# Substitutions in a minibinder against Bacillota glutaredoxin

The target was glutaredoxin from Bacillota.

Target sequence: MKITVIGSHLCPDTLAALNKLSAVGADIDFKDILSCHADLKEYLKLRDTNALYDEIRGTESLGIPCFVLENNEMTMDIKKALEG

Starting binder sequence: MLRRVYETFLGMYNDPNTTADDVVRKIDEKLREMPPGEEKVVAALRNMRKFIAKHPENKRTFMPVKLDLFKEMVAQQ

The two are predicted to dock like this:
């Protein structure tokens, strides 16, 4: 299964998710928002506009890791991502 | 084979002279040697390769994470 992970190499939850997904054989596109501006800009667009982030916007929470499934469904729930 | 993968990358992580390029080259070597039926190990190696190649400055962060994964996989054999 192919999956995009939007997160940060400084986020322990992101790193744990990358390993859980690797363990089930996923092909991961890791978008590391603290390593490159393009990934950060993509994340900011999502945080600003996507309904998934409605309760996160305006808070100190980053809402990462965020998973984009092969069908383009987005979730922050690692268990849903593993079902993919 | 998986124990050898773990021991190889543990040794590289512990060697302060190991570069991100060294790790990528070793991953490619291990992928060429991987027997059939090791699809999860192959996927983990390919992901590790992508993460380190994309951001070589983060090698010291990603290697311990992947070493933990390989250690868990060895323990499950």
């Amino acid at each position: 299964m192919k999956i995009t992970v939007i997160g940060s190499h400084l986020c322990p939850d992101t790193l744990a998710a990358l390993n859980k997904l690797s363990a089930v054989g996923a092909d991961i596109d890791f978008k590391d928002i603290l390593s490159c501006h393009a990934d950060l800009k993509e994340y900011l667009k999502l945080r600003d506009t996507n309904a998934l982030y409605d309760e996160i916007r305006g808070t100190e929470s980053l809402g990462i890791p965020c998973f984009v499934l092969e069908n383009n469904e987005m979730t922050m729930d690692i268990k849903k991502a593993l079902e993919g | 084979m998986l124990r050898r993968v773990y021991e190889t990358f543990l040794g590289m992580y512990n060697d302060p002279n190991t570069t991100a390029d060294d790790v990528v080259r070793k991953i490619d070597e291990k992928l060429r040697e991987m027997p059939p039926g090791e699809e999860k190990v192959v996927a983990a190696l390919r992901n590790m390769r992508k993460f380190i190649a994309k951001h070589p400055e983060n090698k010291r962060t990603f290697m311990p994470v992947k070493l933990d994964l390989f250690k868990e996989m060895v323990a499950q054999q």

All structures and outcomes were computed rather than measured, and real binding may differ.

## 1. E57R and K66F

With E57R and K66F, the binder far outperformed the starting design in silico, and both substitutions were carried forward. In binder helix 4, Lys66 had hydrogen-bonded to target Asn19 and Ser22, whereas Phe66 only grazed Ser22. The loop residue Arg57 made no lasting contact. Binder Thr61 and Val65 gained packing against target Leu15 and Asn19, respectively, so the benefit may have been indirect.

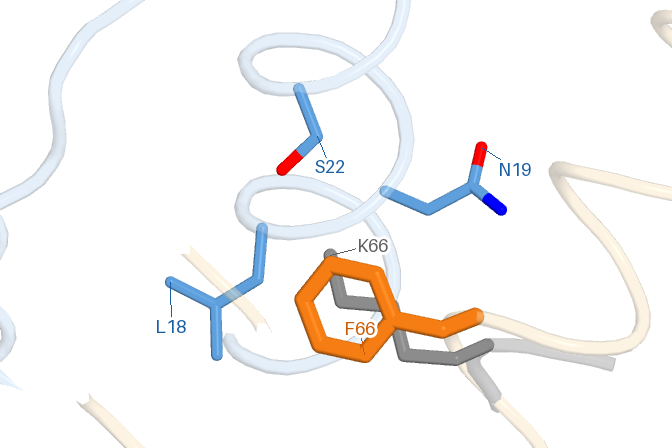
K66F near target Leu18, Asn19 and Ser22, with the old side chain gray, the new one orange and target residues blue. Only one of the repeated predictions is pictured each time, with dashes for its possible hydrogen bonds; a bond that most other predictions lack is treated as absent in the text.

## 2. N58H and V65L

The predicted effect of N58H with V65L was strongly negative relative to the best design so far. Binder His58 kept the loop's contacts with target His9 and Ser35, while Leu65 in helix 4 still met target Leu15 and Asn19. The contacts did not explain the decline.

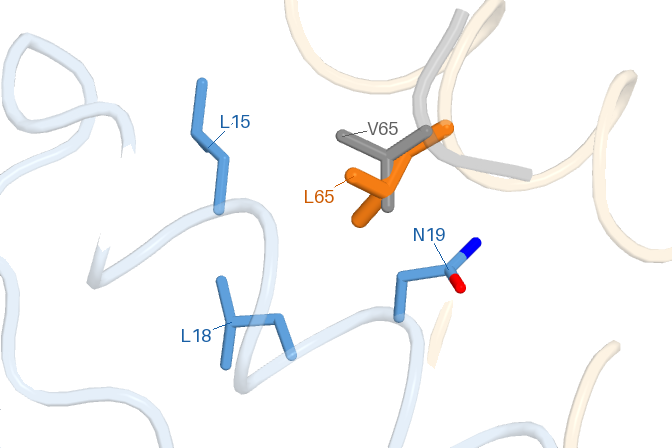
V65L beside target Leu15, Leu18 and Asn19.

## 3. A43L and D68L

Combining A43L and D68L made the modelled interaction much weaker. In binder helix 3, Leu43 lay against target Gly25 as alanine had, and position 68 in helix 4 still only brushed target Asn19. Leucine may have been too bulky so near the target backbone, although the contacts were unchanged.

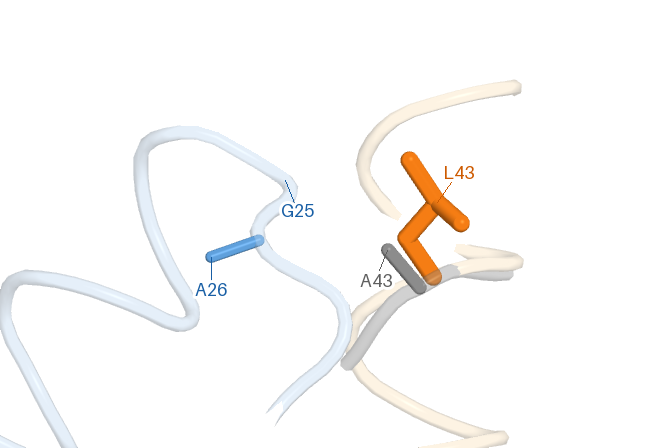
A43L beside target Gly25 and Ala26.

## 4. F51Y and N58T

The variant carrying F51Y and N58T underperformed by a wide margin in silico. In binder helix 3, Phe51 had covered a hydrophobic patch formed by target Leu18, Ile28 and Phe30. Tyr51 kept only Phe30 from that patch and hydrogen-bonded to target Asp32, possibly a poor exchange for nonpolar burial. Binder Thr58 also lost the hydrogen bond to target Ser35.

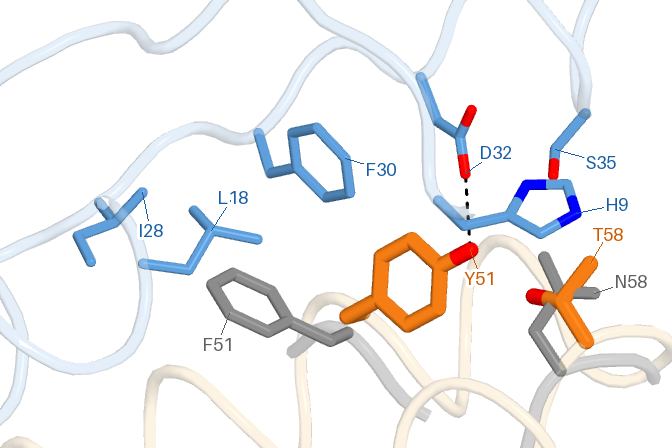
F51Y and N58T among target His9, Leu18, Ile28, Phe30, Asp32 and Ser35.

## 5. N58Y and F62D

Together, N58Y and F62D were predicted to impair binding severely. The binder could not be placed reliably, leaving its new contacts unknown. Its Phe62, in helix 4, had rested against target His9 and Phe30, where burying a charged aspartate would probably be costly.

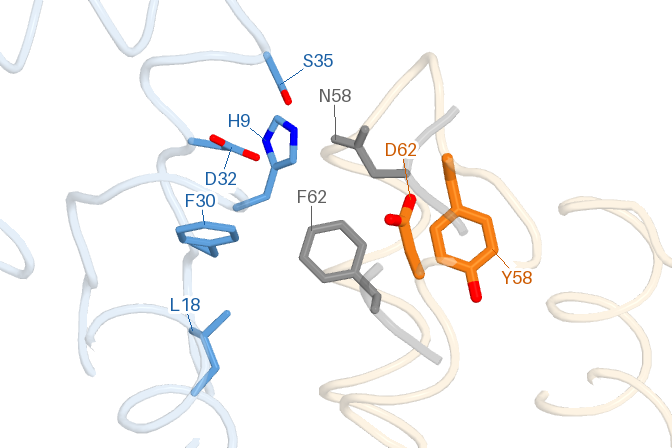
F62D and N58Y overlaid on the earlier design's pose, near target His9, Phe30 and Ser35.

## 6. F51I and F62Y

F51I with F62Y left the modelled interaction essentially unchanged, and neither was kept. Binder Ile51 retained target Leu18 and Phe30 but no longer reached Ile28. Binder Tyr62 preserved the ring contacts with target His9 and Phe30 and added a hydrogen bond to Asp32. Both positions thus kept nonpolar packing, which may explain the tolerance.

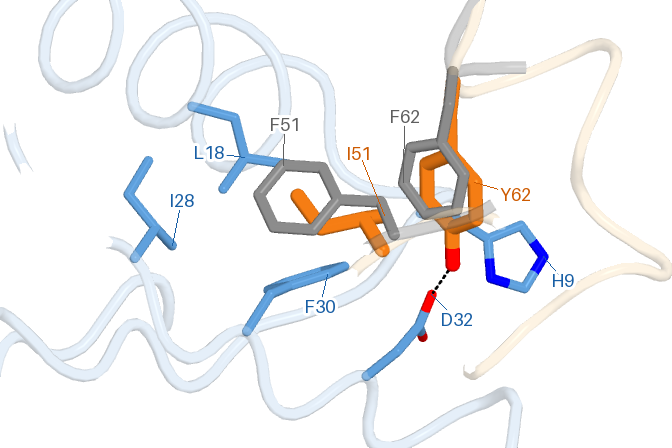
F62Y and F51I with target His9, Leu18, Ile28, Phe30 and Asp32.

## 7. H55S and N58L

The loop substitutions H55S and N58L were predicted to improve binding, and this variant became the best design so far. Binder Ser55 only skimmed target Ser35, against which histidine had rested. Binder Leu58 stayed on target His9 without asparagine's hydrogen bond to Ser35, while binder Thr61 and Phe62 lost contact with that histidine. Leucine may suit the face of the imidazole ring, but the contacts offered no clear explanation for the gain.

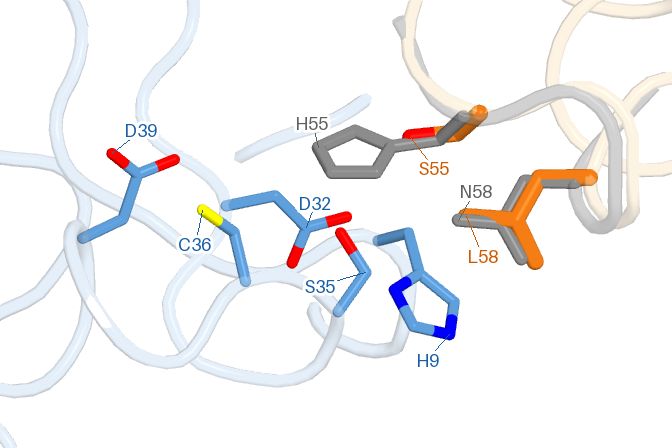
N58L and H55S near target His9, Asp32, Ser35, Cys36 and Asp39.

## 8. F51I and L69V

A variant with F51I and L69V roughly matched the best design so far in silico and was not adopted. Binder Ile51 again held target Leu18 and Phe30 while losing Ile28. In helix 4, Val69 kept leucine's contacts with target Ser22 and Ala23 and added Asn19. Somewhat smaller hydrophobic residues appeared acceptable at both sites.

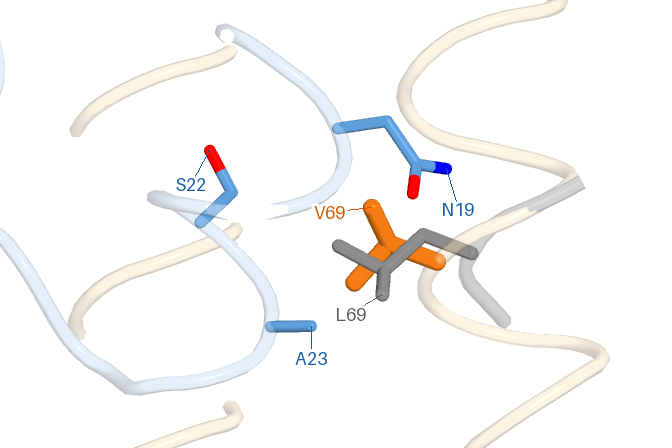
L69V beside target Asn19, Ser22 and Ala23.

## 9. F51E and L69A

With F51E and L69A, the modelled interaction became weaker. Binder Ala69 still reached target Ser22 and Ala23, but binder Glu51 lost target Leu18 and Ile28, keeping only Phe30. The salt bridge from binder Lys54 to target Asp39 also disappeared. A carboxylate probably suited the hydrophobic patch poorly.

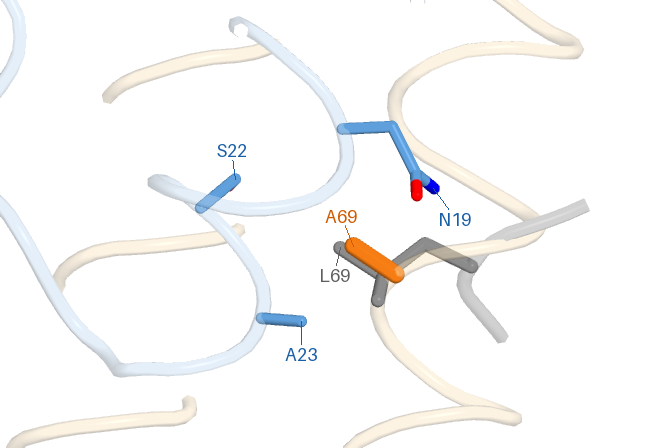
L69A beside target Asn19, Ser22 and Ala23.

## 10. A43V and V65H

A43V and V65H had a large negative predicted effect. Binder Val65 had nestled among target Leu15, Leu18 and Asn19, with a backbone hydrogen bond to Asn19. His65 retained only the Leu15 contact, suggesting that a larger, polar ring fitted badly. Binder Val43 stayed on target Gly25, although its branching may also have contributed.

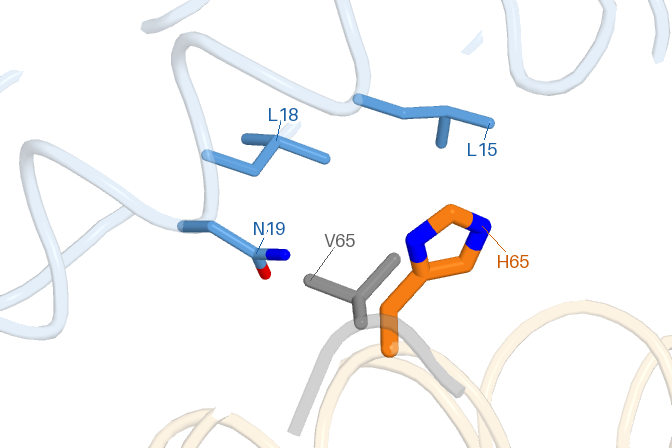
V65H with target Leu15, Leu18 and Asn19.

## 11. F51M and F62Y

The predicted effect of F51M with F62Y was neutral, and the pair was set aside. Binder Met51 kept target Phe30 but lost Leu18 and Ile28. Binder Tyr62 stayed against target Phe30 and again hydrogen-bonded to Asp32, which may have offset the lost packing.

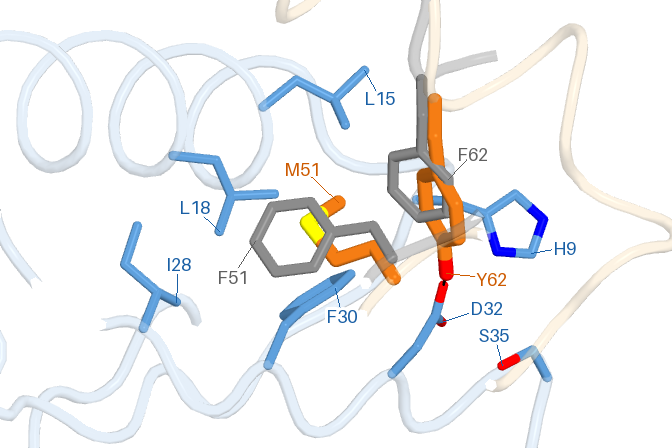
F62Y and F51M near target Leu18, Ile28, Phe30 and Asp32.

## 12. K50M and L69V

The K50M and L69V variant underperformed in silico. In binder helix 3, Lys50 had formed a salt bridge with target Asp27 and a hydrogen bond to the Ile28 backbone, whereas Met50 found no stable partner. Binder Val69 made the same contacts as in variant 8, where it was tolerated, so losing the lysine was the likelier cause.

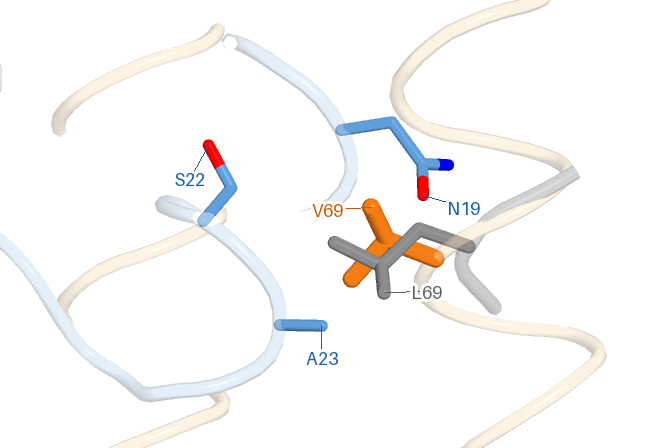
L69V with target Asn19, Ser22 and Ala23.

## 13. K50M and F66L

Pairing K50M with F66L was predicted to impair binding greatly. Binder Met50 now lay along target Ile28, Asp29 and Phe30, but could not replace lysine's polar bonds. Binder Leu66 had no persistent contact, and neighbouring Val65 lost target Leu18, hinting that the phenylalanine had supported nearby packing.

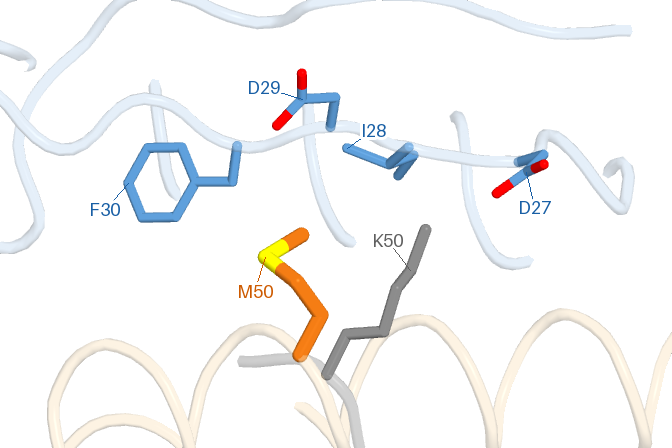
K50M beside target Asp27, Ile28, Asp29 and Phe30.

## 14. A43T and F66R

The modelled interaction became far weaker with A43T and F66R. Binder Arg66 hydrogen-bonded to target Asn19, Ser22 and the Leu18 backbone, yet binder Val65 lost its packing against target Leu18 and Asn19. Binder Thr43 remained on target Gly25. The new polar bonds apparently did not compensate for poorer packing, a branched residue at position 43, or both.

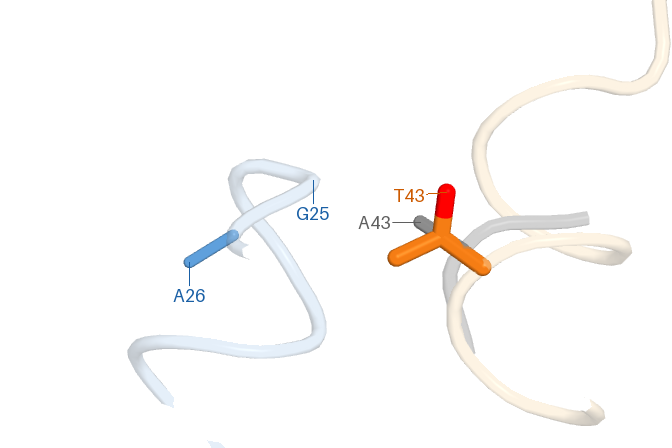
A43T beside target Gly25 and Ala26.

## 15. L58K and F62I

In silico, L58K with F62I greatly underperformed the best design so far. Binder Lys58 kept target His9, reached Ser35 and formed a salt bridge with Asp32. Binder Ile62, however, scarcely met target Phe30, suggesting that the new charge pair could not replace aromatic packing.

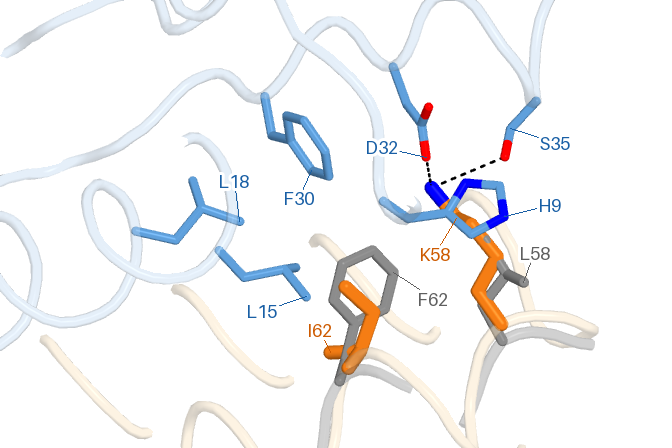
L58K and F62I among target His9, Phe30, Asp32 and Ser35.

## 16. A43S and E72Q

A43S and E72Q produced no appreciable change in predicted binding and were not retained. Binder Ser43 stayed against target Gly25 and added hydrogen bonds to the backbone of Gly25 and Ala26. In helix 4, Gln72 was as marginal to target Asn19 as glutamate had been. Serine was probably small enough for the close approach at position 43.

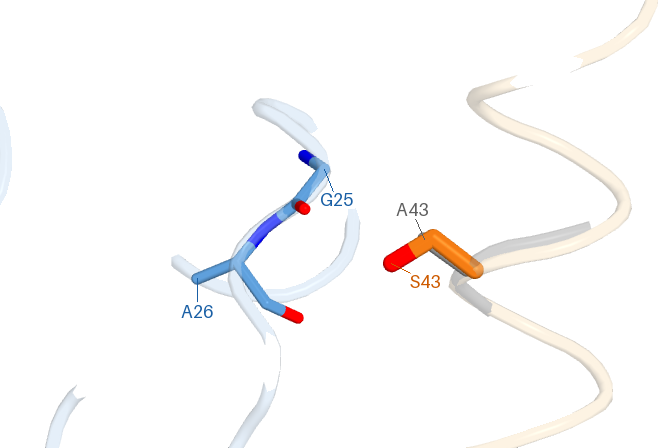
A43S with target Gly25 and Ala26.

## 17. L58Q and F66I

For L58Q with F66I, the predicted effect was negative. Binder Gln58 still met target His9, and binder Ile66 grazed target Ser22 as phenylalanine had. Binder Thr61 and Phe62 even gained packing against target Leu15, so the contacts left the decline unexplained.

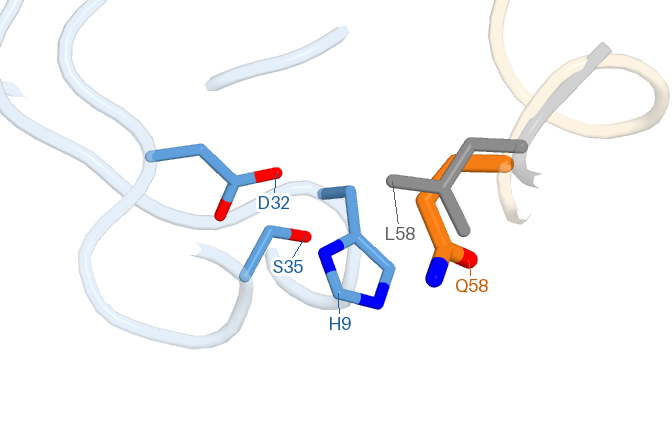
L58Q near target His9, Asp32 and Ser35.

## 18. L58Q and F62M

L58Q combined with F62M weakened the modelled interaction sharply. Binder Gln58 added a hydrogen bond to target His9, and binder Met62 reached target Leu15 as well as Phe30. The decline exceeded that of variant 17, which shared L58Q, suggesting that a flexible chain was a poor replacement for the ring at position 62.

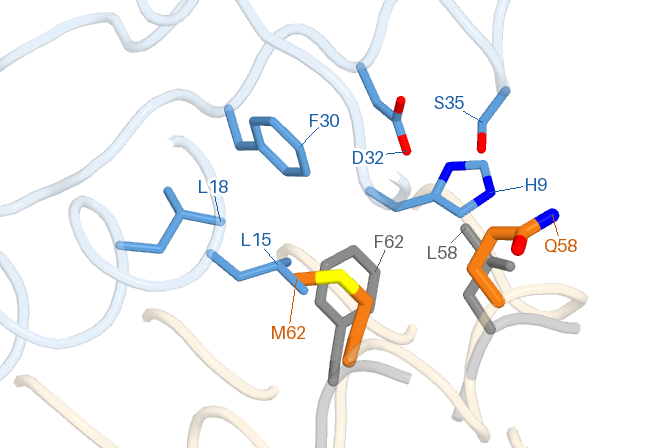
F62M and L58Q near target His9, Leu15 and Phe30.

## The best design and what the target favored

Variant 7 was the best overall. It carried H55S, E57R, N58L and K66F, far outperformed the starting design in silico and had a confidently predicted interface.

Final binder sequence: MLRRVYETFLGMYNDPNTTADDVVRKIDEKLREMPPGEEKVVAALRNMRKFIAKSPRLKRTFMPVFLDLFKEMVAQQ

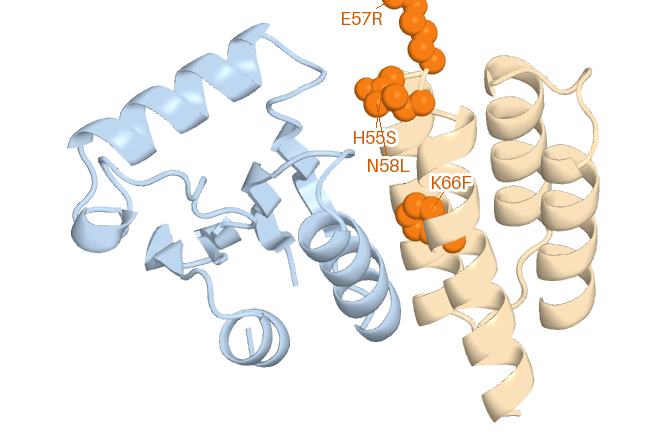
The final complex, with the target pale blue, the binder pale orange and side chains that differ from the start shown as orange spheres.

Because substitutions came in pairs, preferences at single positions remained inferences. The predictions favored a hydrophobic centre on the binder: phenylalanine, isoleucine or methionine at 51 and an aromatic ring at 62, both against target Phe30, with compact Val65 against target Leu15, Leu18 and Asn19. Polar anchors lay alongside, with binder Lys50 paired to target Asp27. Binder Asn47 and Lys54, which were never varied, bonded to the target backbone and to target Ser22 and Asp39, respectively.

At the binder's edges, the predictions favored alanine or serine at 43, leucine at 58, leucine or valine at 69, and phenylalanine at 66 despite its slight direct contact. They disfavored larger residues at 43 or 65, tyrosine or glutamate at 51, and removal of the charge at 50 or the ring at 62. Extra hydrogen bonds or salt bridges were not enough to improve predicted binding.